# An antibody interface on a helical DUF86 protein

A tryptophan, the only one in the site, sits near the end of a helix in the DUF86 domain-containing protein from an Anaerolineae bacterium. That helix carries a run of hydrophobic side chains interspersed with charged ones, and together with a second helix it forms the surface that this antibody Fv faces. All structures and binding effects described here come from computational prediction, not from laboratory measurement.

The target sequence is: MAVPEDSSFQSAGNHEDVWSEIETSLQAIQTHCNHLLCHYHRLPSHEIIALIEAIEIQNFLLKELFVWIAPSPPTAYSEEDEE

The starting antibody is: VH: EVQLQESGPSLVKPSQTLSLTCSVTGDSITSFGWSWIRKFPGNKLEYMGYINIEGDAYYHPSLKSRISITRDTSKNQHYLQLSSVTTEDTATYYCANFRFDYWGEGTLVTVSA VL: DIVLTQSPATLSVTPGDSVSLSCRASQSVSKQLHWYQQKSHESPRLLIKYVKQLESGIPSRFSGSGSGTDFTLSINSVETEDFGMYFCQQRLGSPFTFGGGTKLEIK

Computed backbone of the complex, before any changes:
């Protein structure tokens, strides 16, 4: 149990809000996936690409959200001194 | 505390390439995705694109042929290049993180002959 | 692109008034609707994320409501520091887009 407190991990008092943000992004991905599954045969290529990009952006947001709520591994926070 | 600062020329001639730097302190640029936004005269904001934590870039479709967003993790900086500029590219340019809760101060770039 | 239409373009009020600013999306953005304030000579500042969640340090006189395509930013009892530009933003579709803004100014 080594969870360093620091300013990069602001988990105090807003746990439900972060989980609500995660749920919102997952629902967005589900919506986009359902749209693709139902319509990929008929959508123009640029619309398919836009839906895939919208899913990618949501996955990117999810990764940042999970990093925010997870305990920082000892190397992750100390990476301010990396390179 | 994360801080962002844009730098680069304030005046660029038409047809040249606009090059801006965003310097980040207080965190590694590999910890978040980073975006470029511009504000035109008349207060219209435009999202230009982003670079994700893996270094892959996404661009607004209308800019895709002229834009490049890159980074240098050793300098903790990310960069915007916009080629073939016209007077319509005159704007205040901001860097921000992907979620837009940290913004740079912005830099006005004027494109004029 | 998902278009966000903000109204009114300008809203002139006296400090102490309560106001509502509208943002309407061209298609559903679910809960992926966010609000920013930008004062003169400053960078934008995130006020409200995900329709109604106040960002840390934002006064409780600010509130957000709405769903789907119709959203509202409300300011209960406007203070002198509240004058400036207000923008909505959607983060559901690609690319992310902003509304055209509402200017809140002193009457």
């Amino acid at each position: 149990m080594a969870v360093p407190e620091d300013s990069s991990f602001q988990s105090a008092g807003n746990h439900e809000d972060v989980w609500s943000e995660i749920e919102t992004s997952l629902q967005a991905i589900q919506t986009h996936c359902n749209h693709l599954l139902c319509h990929y045969h008929r959508l123009p290529s640029h619309e398919i690409i836009a839906l895939i990009e919208a899913i990618e952006i949501q996955n990117f947001l999810l990764k940042e959200l999970f990093v925010w709520i997870a305990p920082s591994p000892p190397t992750a926070y100390s990476e301010e001194d990396e390179e | 505390e994360v801080q962002l600062q844009e730098s680069g020329p304030s005046l660029v001639k038409p047809s040249q390439t606009l090059s801006l730097t965003c310097s980040v302190t207080g965190d590694s640029i590999t910890s978040f995705g980073w975006s470029w936004i511009r504000k035109f005269p008349g207060n219209k904001l435009e999202y230009m694109g982003y670079i994700n934590i893996e270094g892959d870039a996404y661009y607004h479709p209308s800019l895709k042929s002229r834009i490049s967003i890159t980074r240098d993790t050793s300098k903790n900086q990310h960069y915007l290049q916009l080629s073939s500029v016209t007077t319509e590219d005159t704007a205040t340019y901001y860097c921000a993180n992907f979620r837009f809760d940290y913004w740079g101060e912005g830099t006005l770039v004027t494109v004029s002959a | 692109d998902i278009v966000l239409t903000q109204s009114p373009a300008t809203l002139s009020v006296t400090p102490g008034d309560s106001v509502s600013l509208s943002c309407r999306a061209s298609q559903s953005v679910s809960k992926q609707l966010h609000w920013y304030q930008q004062k003169s000579h400053e960078s934008p500042r995130l006020l409200i994320k995900y329709v109604k969640q106040l960002e840390s340090g934002i006064p409780s006189r600010f509130s957000g409501s709405g769903s789907g395509t119709d959203f509202t930013l409300s300011i209960n009892s406007v203070e002198t520091e509240d004058f400036g530009m207000y923008f909505c933003q959607q983060r559901l579709g690609s690319p992310f887009t902003f509304g055209g803004g509402t200017k809140l100014e002193i009457k």

HC and LC mark the antibody's heavy and light chains, and residues without a chain label belong to the target. Numbering runs sequentially along each chain and follows no antibody scheme. Each variant is compared with the parent sequence, meaning the best design up to that point.

## The CDR3 loops

What does LC L92F do in CDR-L3, where the leucine rests against A28 and H32?

Predicted affinity increases, and the mutation enters the parent sequence. The phenylalanine keeps those contacts, reaches T31 and makes a backbone hydrogen bond to H32, while nearby LC S94 gains a hydrogen bond to E53. The broader ring probably covers this helix face more fully.

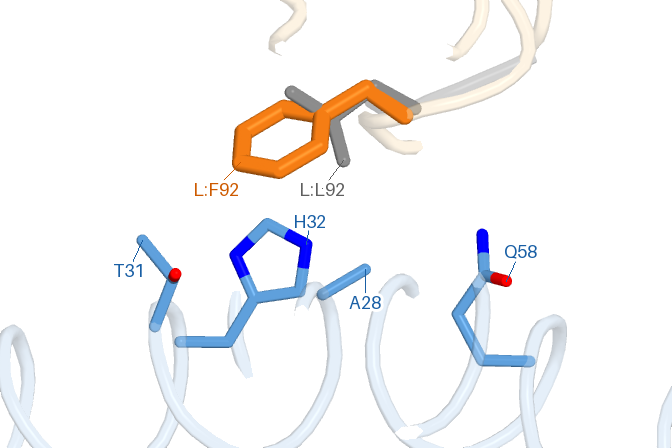
LC L92F is shown with the old side chain in gray, the new one in orange, and target A28, T31, H32 and Q58 in blue. Dashes in these pictures mark polar contacts in a single prediction; only those that persist from model to model count as bonds in the text.

How does LC R91L fare, given that the arginine hydrogen-bonds to Q58 through its backbone?

The variant ranks about the same, so the parent sequence stays. Leucine makes the same bond, which suggests that the main chain matters more here than the charge.

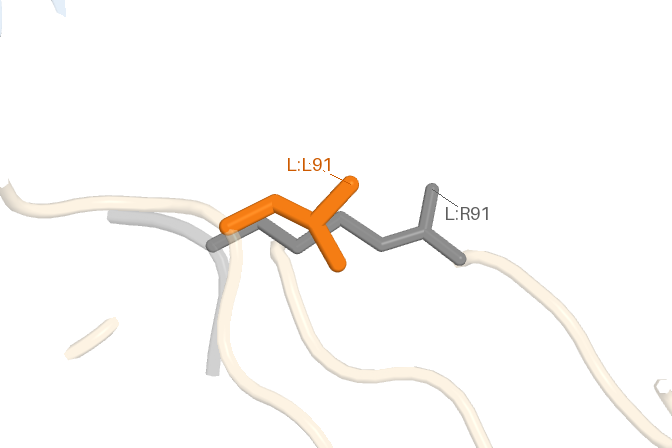
LC R91L is shown with no target residue close enough to be drawn.

In CDR-H3, HC R99 forms a salt bridge with E21. What follows from HC R99H?

Predicted affinity decreases. The histidine touches and hydrogen-bonds to E64 instead, and HC Y58 trades its contact with F60 for one with E53. Shorter and mostly uncharged, histidine is likely a poor substitute for the ion pair with E21.

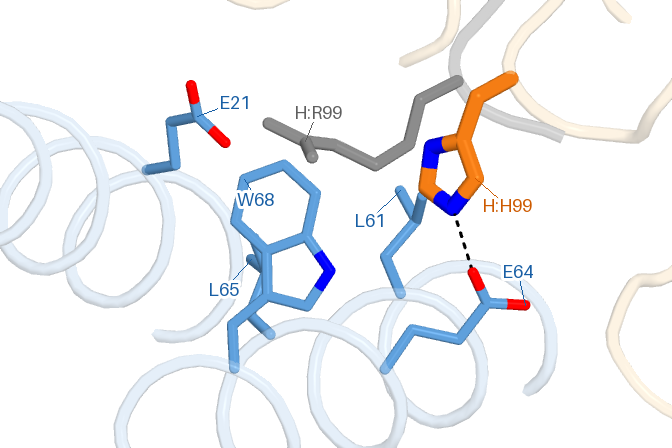
HC R99H appears with target E21, L61, E64, L65 and W68.

LC S94 lies against E53 and A54 and hydrogen-bonds to E53. What happens with LC S94R?

This variant ranks lower. The arginine leaves those partners for a salt bridge with E56 and contact with I57. Contacts change elsewhere too: LC K49 gains a salt bridge with D17, but LC R91 loses its bond to Q58 and LC Q32 loses T24. The long side chain may disturb the seating of the light chain by more than its new contacts repay.

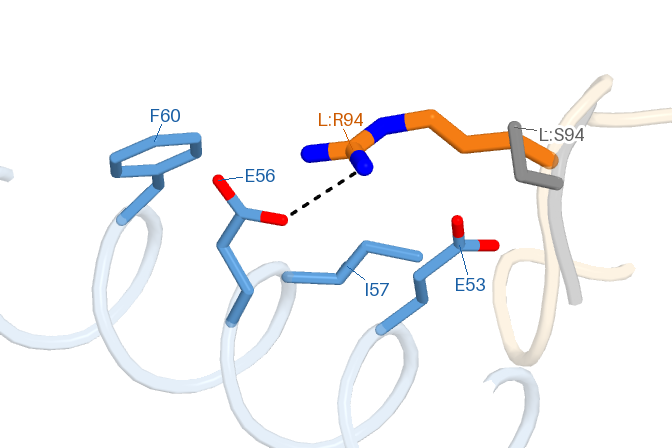
LC S94R is shown near target E53, E56, I57 and F60, with the old binder laid onto the new pose.

## CDR-H1, CDR-H2 and CDR-L3

What comes of HC G33A, at a CDR-H1 glycine whose backbone hydrogen-bonds to E64?

Predicted affinity decreases. The alanine keeps the bond and touches F60, but HC F98 loses contact with E64. Even a methyl group may be enough to upset the neighboring packing.

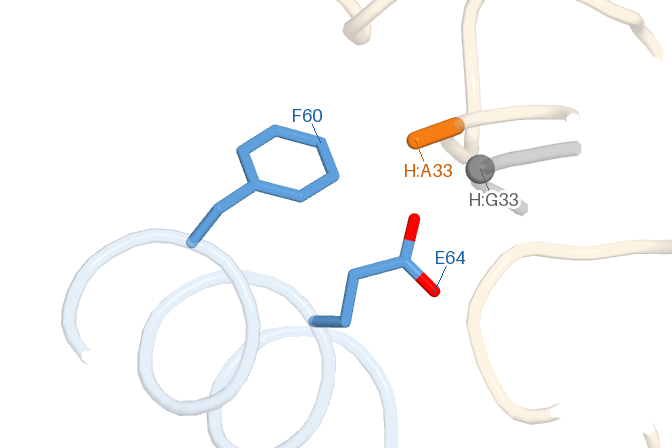
HC G33A is drawn beside target F60 and E64.

LC F92 covers A28, T31 and H32, with a backbone hydrogen bond to H32. How does LC F92N compare?

It ranks lower than the parent sequence. The backbone bond survives, but the packing against the helix disappears, as does the contact of LC S94 with A54. Taken with the leucine comparison, this suggests that the position rewards a large hydrophobic surface.

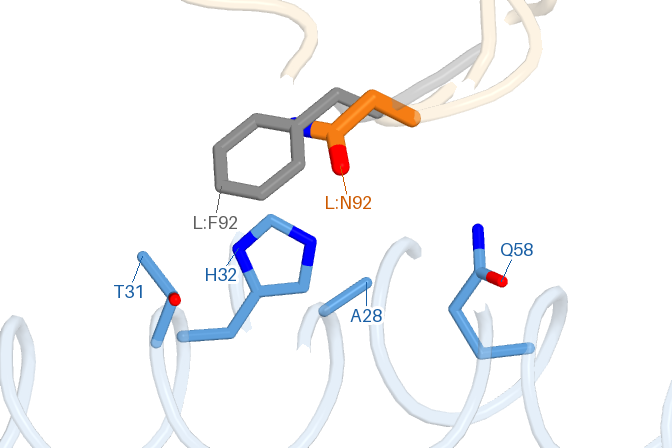
LC F92N is shown with target A28, T31, H32 and Q58.

What is the effect of HC E54D, which shortens a CDR-H2 side chain salt-bridged to K63?

Predicted affinity is essentially unchanged, and glutamate stays. Aspartate also pairs with K63, so either length of acid appears to serve.

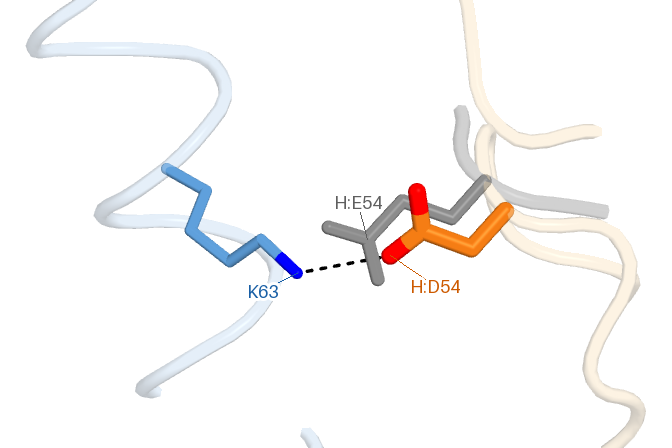
HC E54D appears next to target K63.

LC G93 only grazes A54. Where does LC G93E rank?

It ranks far lower. The glutamate makes only marginal contact with H32 and A54, while its neighbor LC S94 loses both its hydrogen bond and its packing with E53. At F60, a contact from HC I53 replaces one from HC Y58. The loop may need glycine's backbone freedom, and an added negative charge near E53 could also be unfavorable.

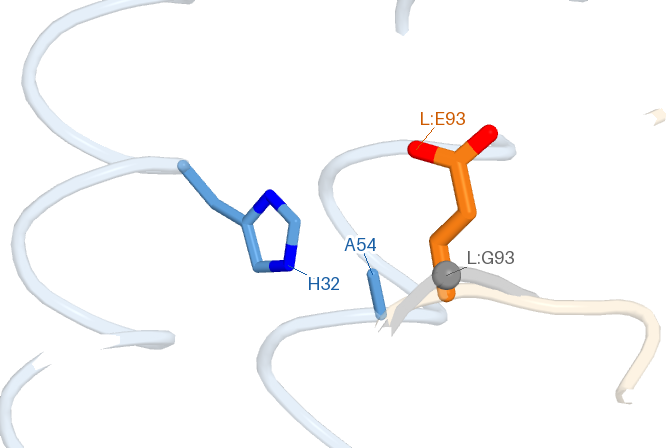
LC G93E is drawn with target H32 and A54.

## The light chain near T24

What does LC K31R change in CDR-L1, where the lysine just brushes T24?

The ranking holds about level, and the mutation is not kept. Arginine is just as loosely engaged with T24, as might be expected for a similar side chain at the rim of the interface.

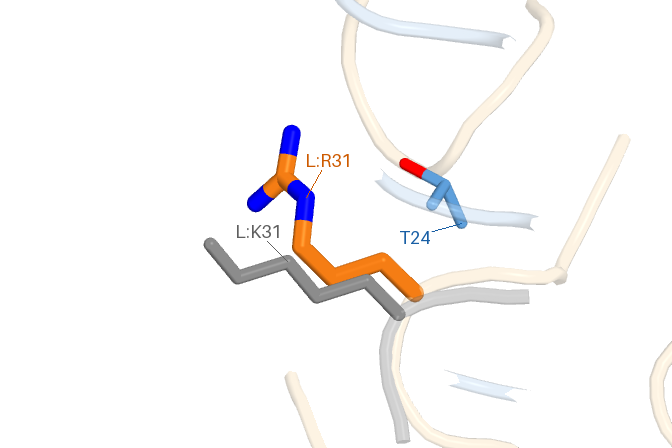
LC K31R is shown near target T24.

In CDR-L2, LC Y50 leans on E21 and T24. What is the result of LC Y50K?

Predicted affinity increases, and the mutation joins LC L92F in the parent sequence. The lysine keeps contact with T24 and hydrogen-bonds to S20. Across the interface, HC Y50 gains contact with L61, HC D56 meets F60, and HC N52 hydrogen-bonds to the F60 backbone. The salt bridge from HC E54 to K63 is lost, along with the hydrogen bonds from LC Q32 to Q58 and from LC S94 to E53. A flexible, positive side chain plausibly suits a polar patch bearing D17 and E21, though the heavy chain's adjustments may contribute as well.

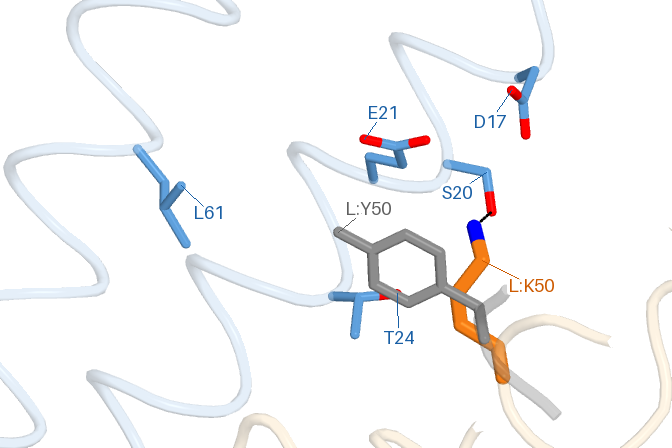
LC Y50K appears with target D17, S20, E21, T24 and L61.

## Along the helix from E53 to W68

HC F98 now nestles among L61, E64, L65 and W68. How does HC F98V fare?

The variant ranks lower. Valine reaches only L61, and the hydrogen bonds from HC Y50 to E64 and from HC N52 to F60 are lost. It is probably too small to fill the space that the ring occupies.

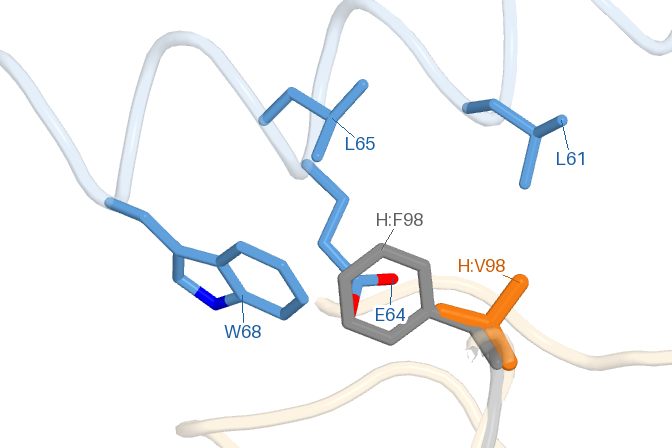
HC F98V is shown among target L61, E64, L65 and W68.

What about LC S94A, now that the serine touches E53 and A54 without a hydrogen bond?

Predicted affinity decreases, although alanine touches the same residues. Farther away, HC Y50 and HC N52 lose their hydrogen bonds, while HC E54 regains K63 and LC Q32 regains Q58. The local contacts do not explain the result.

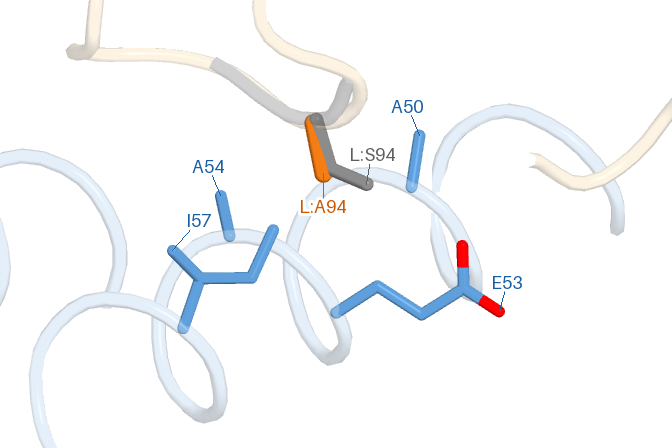
LC S94A is drawn with target A50, E53, A54 and I57.

What happens when HC F98Y adds a hydroxyl to the ring that meets L61, E64, L65 and W68?

The variant ranks about level with the parent sequence, which keeps phenylalanine. Tyrosine retains all those partners except W68, and the salt bridge with E21 passes from HC R99 to LC K50. Set beside the valine result, this suggests that aromatic bulk is the main requirement.

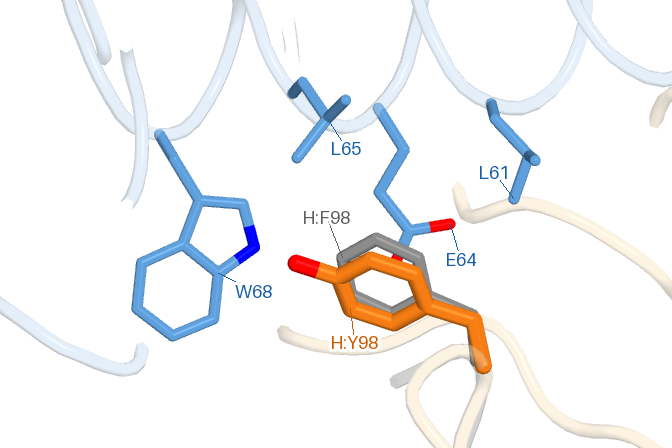
HC F98Y appears with target L61, E64, L65 and W68.

HC N52 hydrogen-bonds to the backbone of F60. What does HC N52K do?

Predicted affinity decreases sharply. The lysine lies against F60 without that bond, and the antibody's pose shifts. HC Y50 loses L61 and E64 and picks up I57, while HC I53 moves from V67 to F60. The salt bridge from HC E54 to K63 returns, but apparently cannot make up for a short polar side chain that helps position CDR-H2.

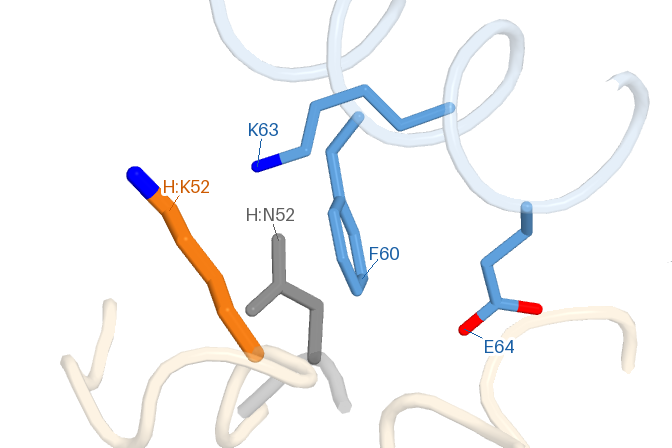
HC N52K is shown beside target F60, K63 and E64.

How does HC I53T compare, where the isoleucine sits against E64 and V67?

It ranks far lower. Threonine loses V67 and scarcely reaches E64. HC Y50 loses its hold on L61 and E64, and HC N52 its bond to F60, although contacts with K63, Q58 and S20 are gained elsewhere. The larger hydrophobic side chain likely steadies this part of the loop against the helix.

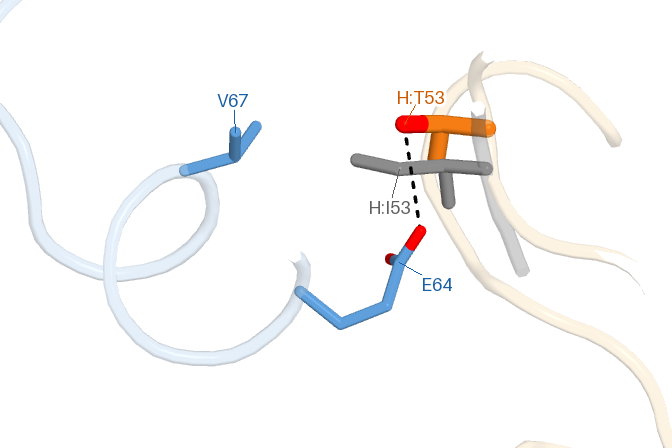
HC I53T is drawn with target E64 and V67.

## The whole interface

The best design overall carries LC L92F and LC Y50K. It ranks far higher than the starting antibody, and its interface is predicted with moderate confidence.

Its sequence is: VH: EVQLQESGPSLVKPSQTLSLTCSVTGDSITSFGWSWIRKFPGNKLEYMGYINIEGDAYYHPSLKSRISITRDTSKNQHYLQLSSVTTEDTATYYCANFRFDYWGEGTLVTVSA VL: DIVLTQSPATLSVTPGDSVSLSCRASQSVSKQLHWYQQKSHESPRLLIKKVKQLESGIPSRFSGSGSGTDFTLSINSVETEDFGMYFCQQRFGSPFTFGGGTKLEIK

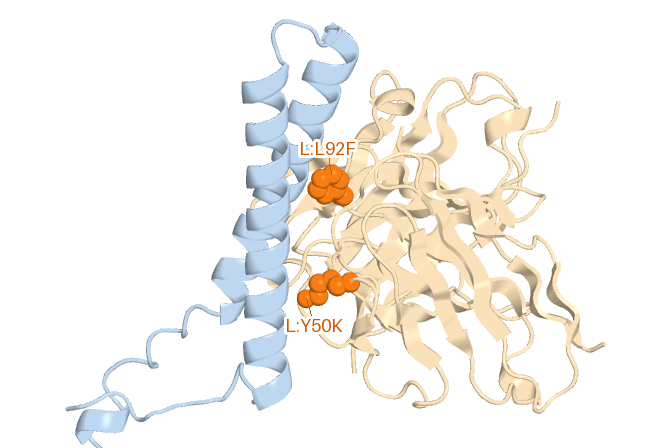
The final complex is shown with the target in pale blue, the antibody in pale orange, and the side chains changed by LC L92F and LC Y50K as orange spheres.

What does this target want from a binder?

On the helix bearing W68, the predictions favor hydrophobic coverage supported by well-placed hydrogen bonds. That means an aromatic ring at HC 98 against L61, E64 and L65, isoleucine at HC 53 against V67, and asparagine at HC 52 to bond with the F60 backbone. HC F32, HC Y50, HC Y58 and LC F96 add aromatic contacts along this helix, though no variant tests them directly.

On the other helix, the predictions favor a large hydrophobic ring at LC 92 over A28, T31 and H32. Toward its acidic end they favor positive side chains, with arginine at HC 99 pairing with D17 and E21, and lysine at LC 50 reaching S20.

The substitutions tried at LC 31, LC 91 and HC 54 make little difference to predicted affinity. Elsewhere, the predictions favor keeping the glycines at HC 33 and LC 93 and the serine at LC 94. They weigh against shrinking the main hydrophobic contacts, and against putting long, charged side chains at HC 52, LC 93 or LC 94, even when a new salt bridge appears.